Q: The target is a TetR family transcriptional regulator from Actinomycetota: MSHQDDPNPAAASPAEADPADPAGDAVLRGLLAEPSGTASGPQADRILDAALDLFTAFGPRRTTMDDVARTSGLGRATVYRRFPGKNELVTGVLLREARRFFDELDRSVAAFDTLEERLVEGFVTTLRISREQRLLNRLMVLEPDVLLPHATGRAGPLLAAARGYLARRLRAAQRQGDAGDFDPEVVAEILVRLTQSLLLTPAGLIPLDDEGARAFARRYLVPVLR

The starting nanobody, numbered sequentially along its chain, is: QVQLVESGGGLAKPGGSLRLSCVATGTTSKNYIMGWYRQAPGKDRELVAEIFFFGRAFYADSVKGRFTISRDDAKNAVYLQMSDLKSEDTAVYYCNIILVDEVGDEEDVNEYWGQGTRVTVSS

Modelled complex:
Amino acid sequence: MSHQDDPNPAAASPAEADPADPAGDAVLRGLLAEPSGTASGPQADRILDAALDLFTAFGPRRTTMDDVARTSGLGRATVYRRFPGKNELVTGVLLREARRFFDELDRSVAAFDTLEERLVEGFVTTLRISREQRLLNRLMVLEPDVLLPHATGRAGPLLAAARGYLARRLRAAQRQGDAGDFDPEVVAEILVRLTQSLLLTPAGLIPLDDEGARAFARRYLVPVLR
Amino acid sequence: QVQLVESGGGLAKPGGSLRLSCVATGTTSKNYIMGWYRQAPGKDRELVAEIFFFGRAFYADSVKGRFTISRDDAKNAVYLQMSDLKSEDTAVYYCNIILVDEVGDEEDVNEYWGQGTRVTVSS
Repeated sequence: MSHQDDPNPAAASPAEADPADPAGDAVLRGLLAEPSGTASGPQADRILDAALDLFTAFGPRRTTMDDVARTSGLGRATVYRRFPGKNELVTGVLLREARRFFDELDRSVAAFDTLEERLVEGFVTTLRISREQRLLNRLMVLEPDVLLPHATGRAGPLLAAARGYLARRLRAAQRQGDAGDFDPEVVAEILVRLTQSLLLTPAGLIPLDDEGARAFARRYLVPVLR
Repeated sequence: QVQLVESGGGLAKPGGSLRLSCVATGTTSKNYIMGWYRQAPGKDRELVAEIFFFGRAFYADSVKGRFTISRDDAKNAVYLQMSDLKSEDTAVYYCNIILVDEVGDEEDVNEYWGQGTRVTVSS
């Protein structure tokens, strides 16, 4: 995804870079930027919708570009013009799902006035979206070689992007007097790594349903902000 | 050879309950995704519910709150508890099990389907 478009008001602005984590900032800016060129528009969305459905049902390995064309109702030439191959299509689907996640996260916390409420509801929303994202859950089982490297050994840029996103919000709250005198980079990393662990290994004692996760965040995560 | 044995289908009245069972035999591989699909006459097969080895379940919107899926890994079994049955639930229900076998550094994904068990909900 090229670094050329400013986000609309509904998405977080990529204008502020965190100089302590330049690689994470670049990935975050790419994830939050609106798509441009051949990867945007109604036809691109039809192709990505078809790909999302097929990847969810059968995985990328078992899905062909012809399957995507047929399912999208578009000609093969049109599909290839917008997504030259399966790797680009997988990347496009994953990037669009990531943008939808951050958009939903922003919307979910926008109604809350305090950092503590935003932390709790952001945590709950992250777990709910992950729990409800059938594609991610099926990729973990069906084609872990597609998803798992980006969640483990190659997770550095994605974790850095998530850390940068959260650290910026924590720092903004500190500037407004709404948060304690903690290191926002460290707290952001703790929260991101905990969330990653819960997503990769959902089984355990920490409740992942909305009410249980909310209670957990209030008891164990909110104190970290003080 | 992997075989899936479904049971528990049959006739029910609206508002009634049925419990479907599916047992996988012929494999020592761990079951990673187990579930139920259904197909009404003239319609495509659709997901009803599935459950992952770590307990997370997904349900079709049409059955949320009425159906519950569960698994018993010691028996290689998956169950569908169907409650508050409606005529729209009439279909052939198919057990689906996806296993991931590790061979060296490769993972081999195998999907298996049962022969189906009929559920009829009639007033």

A: All structures and binding effects here are computed predictions, not measurements.

Q: Is binding lower or higher after the binder replacements F58I/V100L?

A: Lower, by prediction. In CDR2, F58 lies against target R131 through R134 and N137, while V100 in CDR3 only grazes target V141. The mutant has no reliable pose. Losing the broad ring is a plausible cause, but the replacements aren't separated.

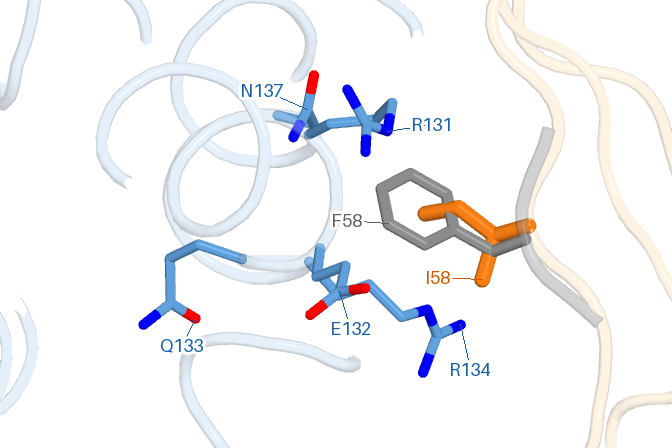
F58I overlaid on the earlier pose, with the old side chain gray, the new one orange and target R131, E132, Q133, R134 and N137 blue. In every panel, a dashed line is a polar contact in that particular model; the text follows the consensus of the predictions, so the two can differ.

Q: How would you summarise the effect of F52H?

A: Reduced predicted binding. F52 in CDR2 rests on target N137, R138 and V141, and the mutant cannot be placed with confidence. The smaller, more polar histidine probably covers this helical patch less well.

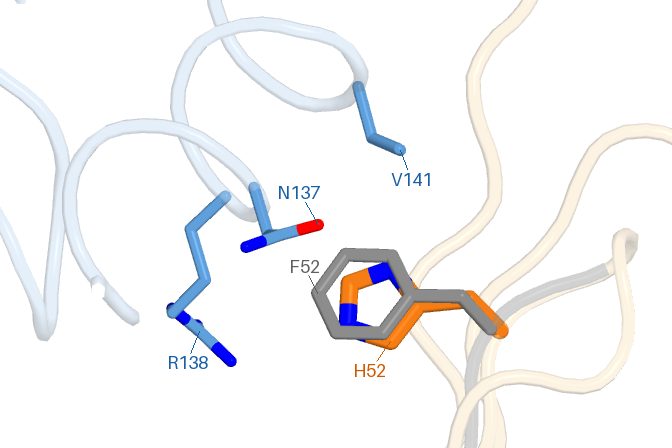
F52H overlaid on the earlier pose, beside target N137, R138 and V141.

Q: Does F58I/I98V do anything to binding?

A: Yes, it is predicted to weaken it, so the starting design stays. The ring against target R131 through R134 goes again, and CDR3's I98, which touches target L142, gets shorter. No dependable pose emerges. Suspicion of F58I grows, though it is never tested alone.

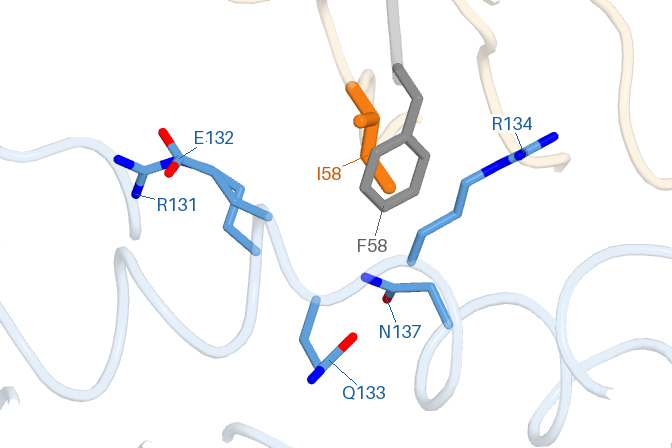
F58I beside target R131 through R134 and N137.

Q: Is R56N/E111D a stronger or weaker binder than the incumbent?

A: Stronger in the model, and it becomes the incumbent. Like the arginine, N56 in CDR2 contacts target R131 and hydrogen-bonds to target N137. In CDR3, D111 brushes target R62, where E111 has no steady contact. Removing a positive charge beside an arginine-rich surface may help, but the contacts hardly change.

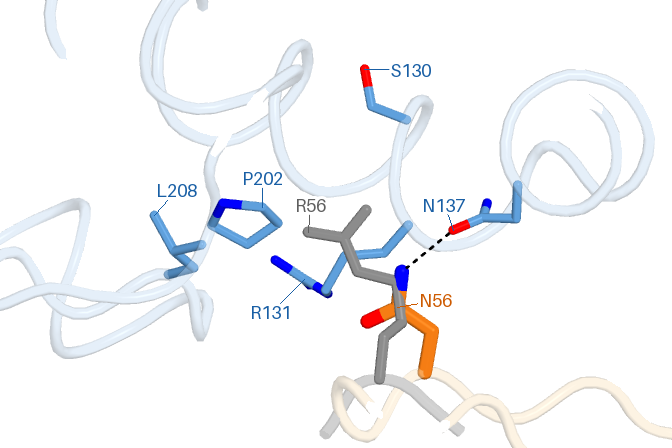
R56N among target S130, R131, N137, P202 and L208.

Q: Would G55W hurt the binder's grip?

A: No, it is expected to improve it, and it is kept. G55 in CDR2 has no lasting contact, whereas tryptophan lies against target R131 and L208. The pose shifts: binder F52 reaches target R134, binder F53 meets target P202, and binder A57 forms a backbone-to-backbone hydrogen bond with target R131. Binder Y32, F52 and F54 lose their packing against target V141. The large ring seems to supply an anchor worth that trade.

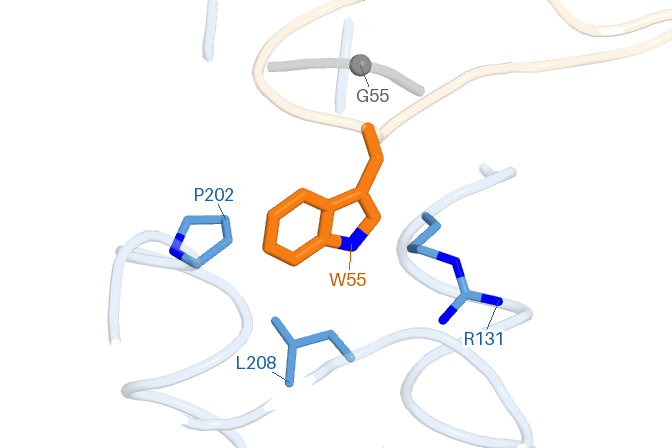
G55W beside target R131, P202 and L208.

Q: Is binding lower or higher after Y32R/F52M?

A: Much lower, as computed. Position 32 in CDR1 only skims the target either way. M52 keeps target N137 but trades R134 and R138 for V141. Binder E50 gains packing against target R134, but binder F53 loses target P202, and binder A57 loses its backbone bond. The flat ring may hold CDR2 in position, although the added positive charge could also hurt.

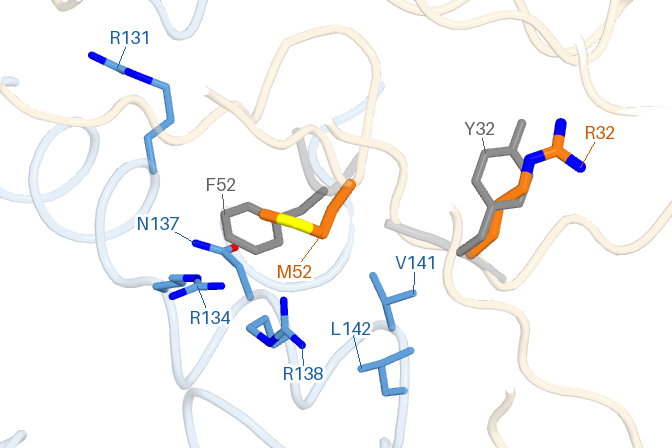
F52M and Y32R with target R131, R134, N137, R138, V141 and L142.

Q: What is the binding consequence of F52Q/E107Y?

A: Greatly reduced predicted binding. The mutant gives up both the ring against target R134, N137 and R138 and the salt bridge from CDR3's E107 to target R61. Either loss could matter, and there is no trustworthy pose to consult.

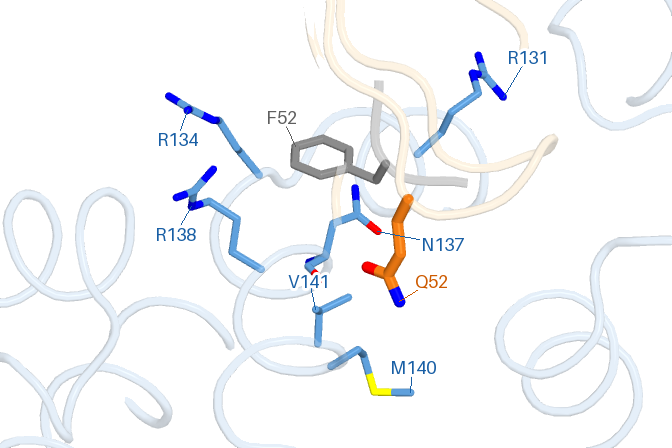
F52Q with target R131, R134, N137, R138, M140 and V141.

Q: Does E50Y/F58Q change binding at all?

A: Yes, modelled binding weakens sharply. In the incumbent's CDR2, E50 forms a salt bridge with target R134, and F58 leans on the same arginine. The new contacts are uncertain, but removing both charge pairing and ring packing probably leaves R134 poorly held.

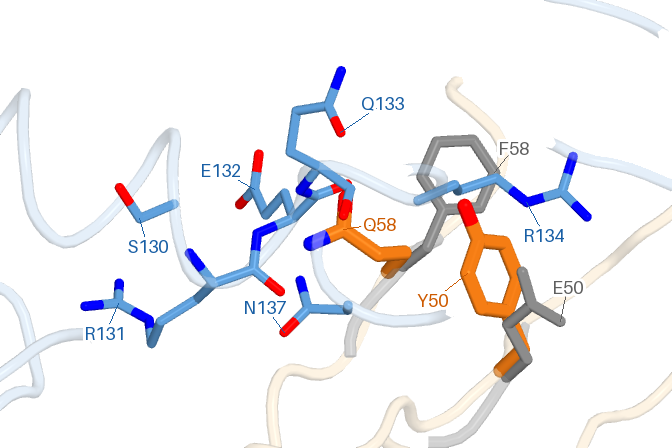
F58Q and E50Y overlaid on the earlier pose, near target S130 through R134 and N137.

Q: Which describes I33D/A57I/V109D, stronger than the incumbent or weaker?

A: Far weaker, by prediction, with no settled pose. I33 in CDR1 sits against target R138, V141 and L142, while binder A57 and V109 bond through their backbones to target R131 and R62, respectively. Aspartate might seem suited to these arginines, but burying it beside valine and leucine is probably costly. No single replacement can be blamed.

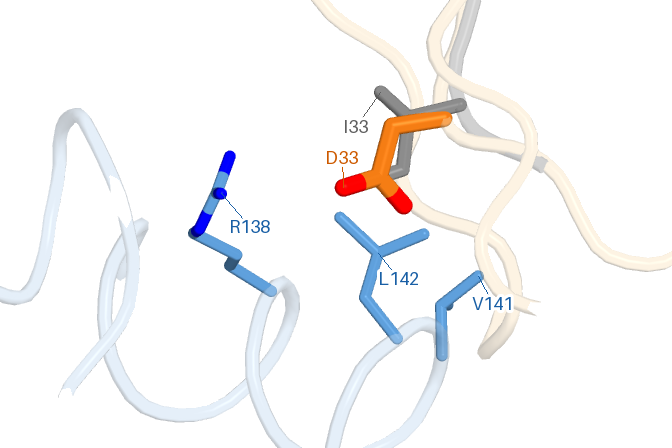
I33D overlaid on the earlier pose, beside target R138, V141 and L142.

Q: Would F52D/L99G hurt the grip?

A: Yes, it is expected to weaken it greatly, and its pose is unresolved. An acid apparently cannot substitute for the ring against target R134, N137 and R138. Binder L99 only grazes target L142, but glycine there could also loosen CDR3.

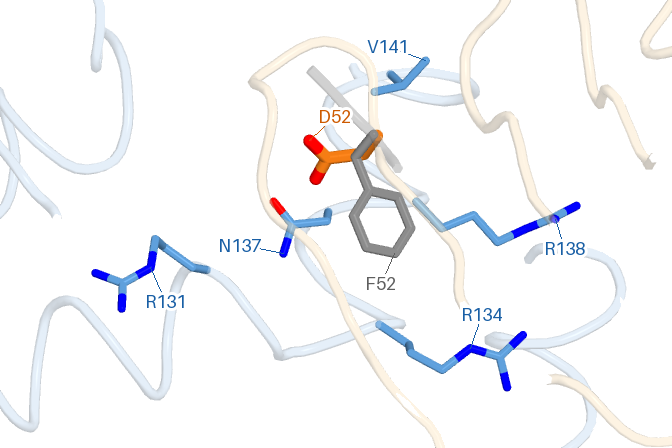
F52D overlaid on the earlier pose, near target R131, R134, N137, R138 and V141.

Q: Does binding end up lower or higher with N56T/V100I?

A: Far lower in the prediction. Binder N56 touches target R131 and hydrogen-bonds to target N137, while binder V100 now rests on target L142. Threonine may miss that bond, or isoleucine may crowd its site. Without a credible pose, both remain guesses.

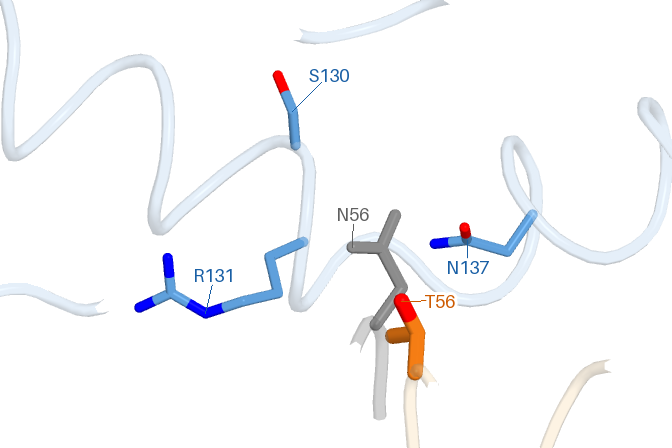
N56T beside target S130, R131 and N137.

Q: How would you sum up F52Y/D108T?

A: Enhanced predicted binding, making this the incumbent. Y52 keeps the ring against target N137 and R138, though not R134, and binder F53 gains target M140. Position 108 in CDR3 has no steady contact before or after. Tyrosine appears to fit, but the contacts don't clearly explain the gain.

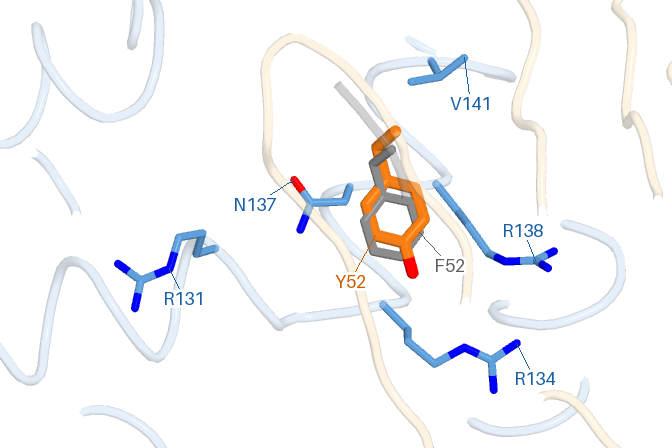
F52Y with target R131, R134, N137, R138 and V141.

Q: Does I33V/V109I affect binding?

A: Yes, it strengthens it in the model, and both replacements carry forward. V33 retains target V141 and L142 while releasing R138. I109 keeps its packing and backbone bond with target R62 and also reaches R61 and E143. Binder D111 gains a salt bridge to target R62, so a better seated CDR3 may be responsible.

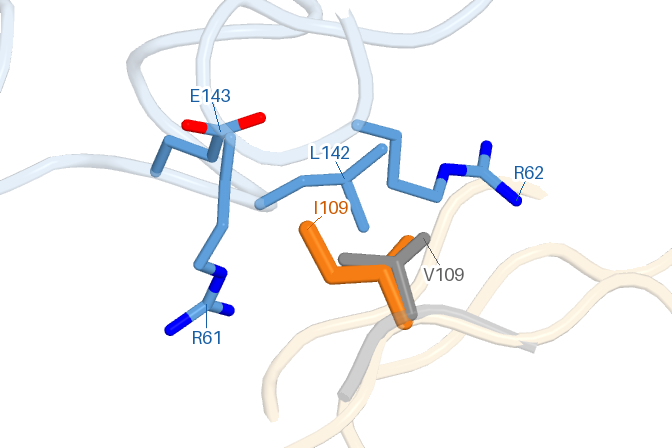
V109I among target R61, R62, L142 and E143.

Q: Is A57S/I98M stronger or weaker than that incumbent?

A: Weaker, as computed. S57 preserves the backbone bond to target R131, and M98 still touches target L142, so the contacts leave the drop unexplained.

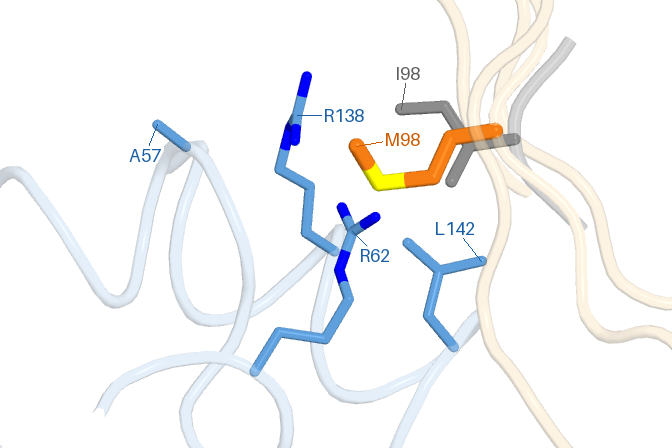
Binder I98M with the target's A57, R62, R138 and L142.

Q: Would Y32K/F53N/F58Y loosen the binder's hold?

A: No, it is predicted to tighten it, and the mutant becomes the incumbent. K32 stays marginal near target V141. N53 gives up packing against target M140, V141 and P202, merely brushing the proline, while Y58 keeps a ring on target R134. Binder F54 gains target L208, and binder W55 adds contact with target D209 and a backbone hydrogen bond to target R131. Those neighbouring gains may outweigh the loss.

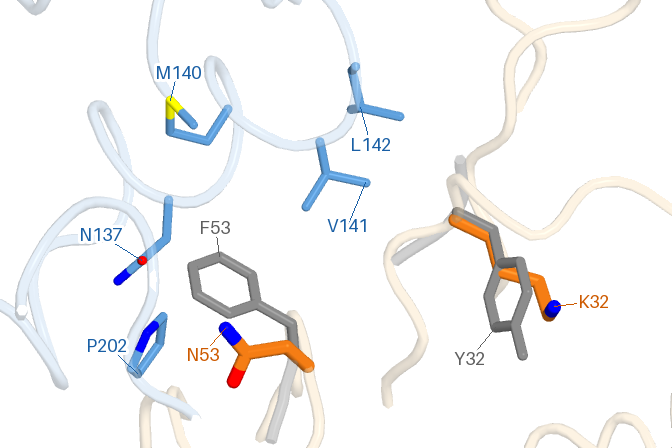
F53N and Y32K with target N137, M140, V141, L142 and P202.

Q: Is binding lower or higher after N56L/A57T?

A: Much lower, by prediction. L56 touches target R131 and P202 but loses the hydrogen bond to N137, and T57 loses the backbone bond to target R131. Binder W55 gains target P202, while binder F54 leaves target P202, A203 and L208. The missing bonds probably help align CDR2.

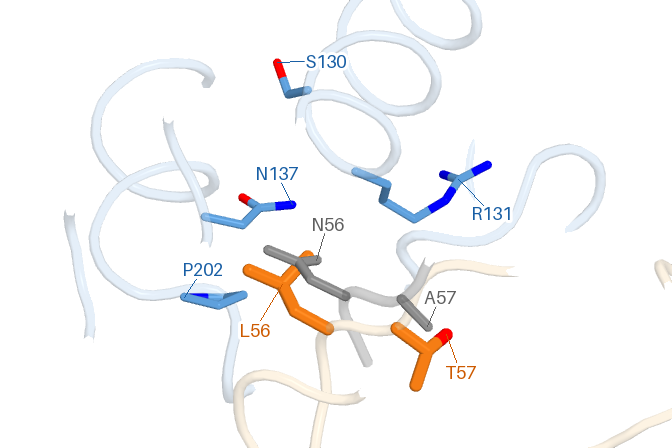
N56L and A57T beside target S130, R131, N137 and P202.

Q: Which design is best overall?

A: The one carrying Y32K/I33V/F52Y/F53N/G55W/R56N/F58Y/D108T/V109I/E111D, with a confidently modelled interface and far better predicted binding than the start: QVQLVESGGGLAKPGGSLRLSCVATGTTSKNKVMGWYRQAPGKDRELVAEIYNFWNAYYADSVKGRFTISRDDAKNAVYLQMSDLKSEDTAVYYCNIILVDEVGDEETINDYWGQGTRVTVSS

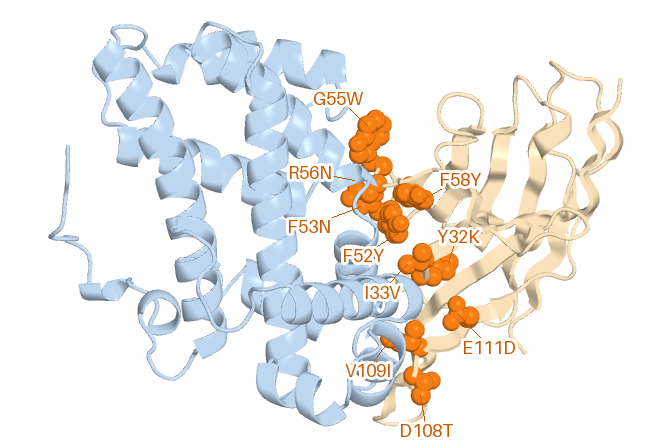
The final complex, with the target pale blue, the binder pale orange and side chains that differ from the start as orange spheres.

Q: What does this target want from a binder?

A: The predictions favor an aromatic CDR2 against the target's arginine-rich helical surface and nearby loop: phenylalanine or tyrosine at 52 and 58, F54 near target P202 and L208, and tryptophan at 55, the only gain traced to a single replacement. They also favor N56 and a small A57, which hydrogen-bond to target N137 and R131.

Around that core, aliphatic binder residues at 33, 98 and 100 cover the target's V141 and L142 patch, and isoleucine at 109 fits against target R62. Binder acids pair with target arginines: E50 with R134 and R138, E107 with R61, and D111 with R62. Framework K64 pairs with target E132.

The models argue against losing the six-membered rings at 52 and 58, removing those acids, putting charge into the hydrophobic patch or disturbing the hydrogen bonds at 56 and 57, though most of these warnings rest on combined replacements.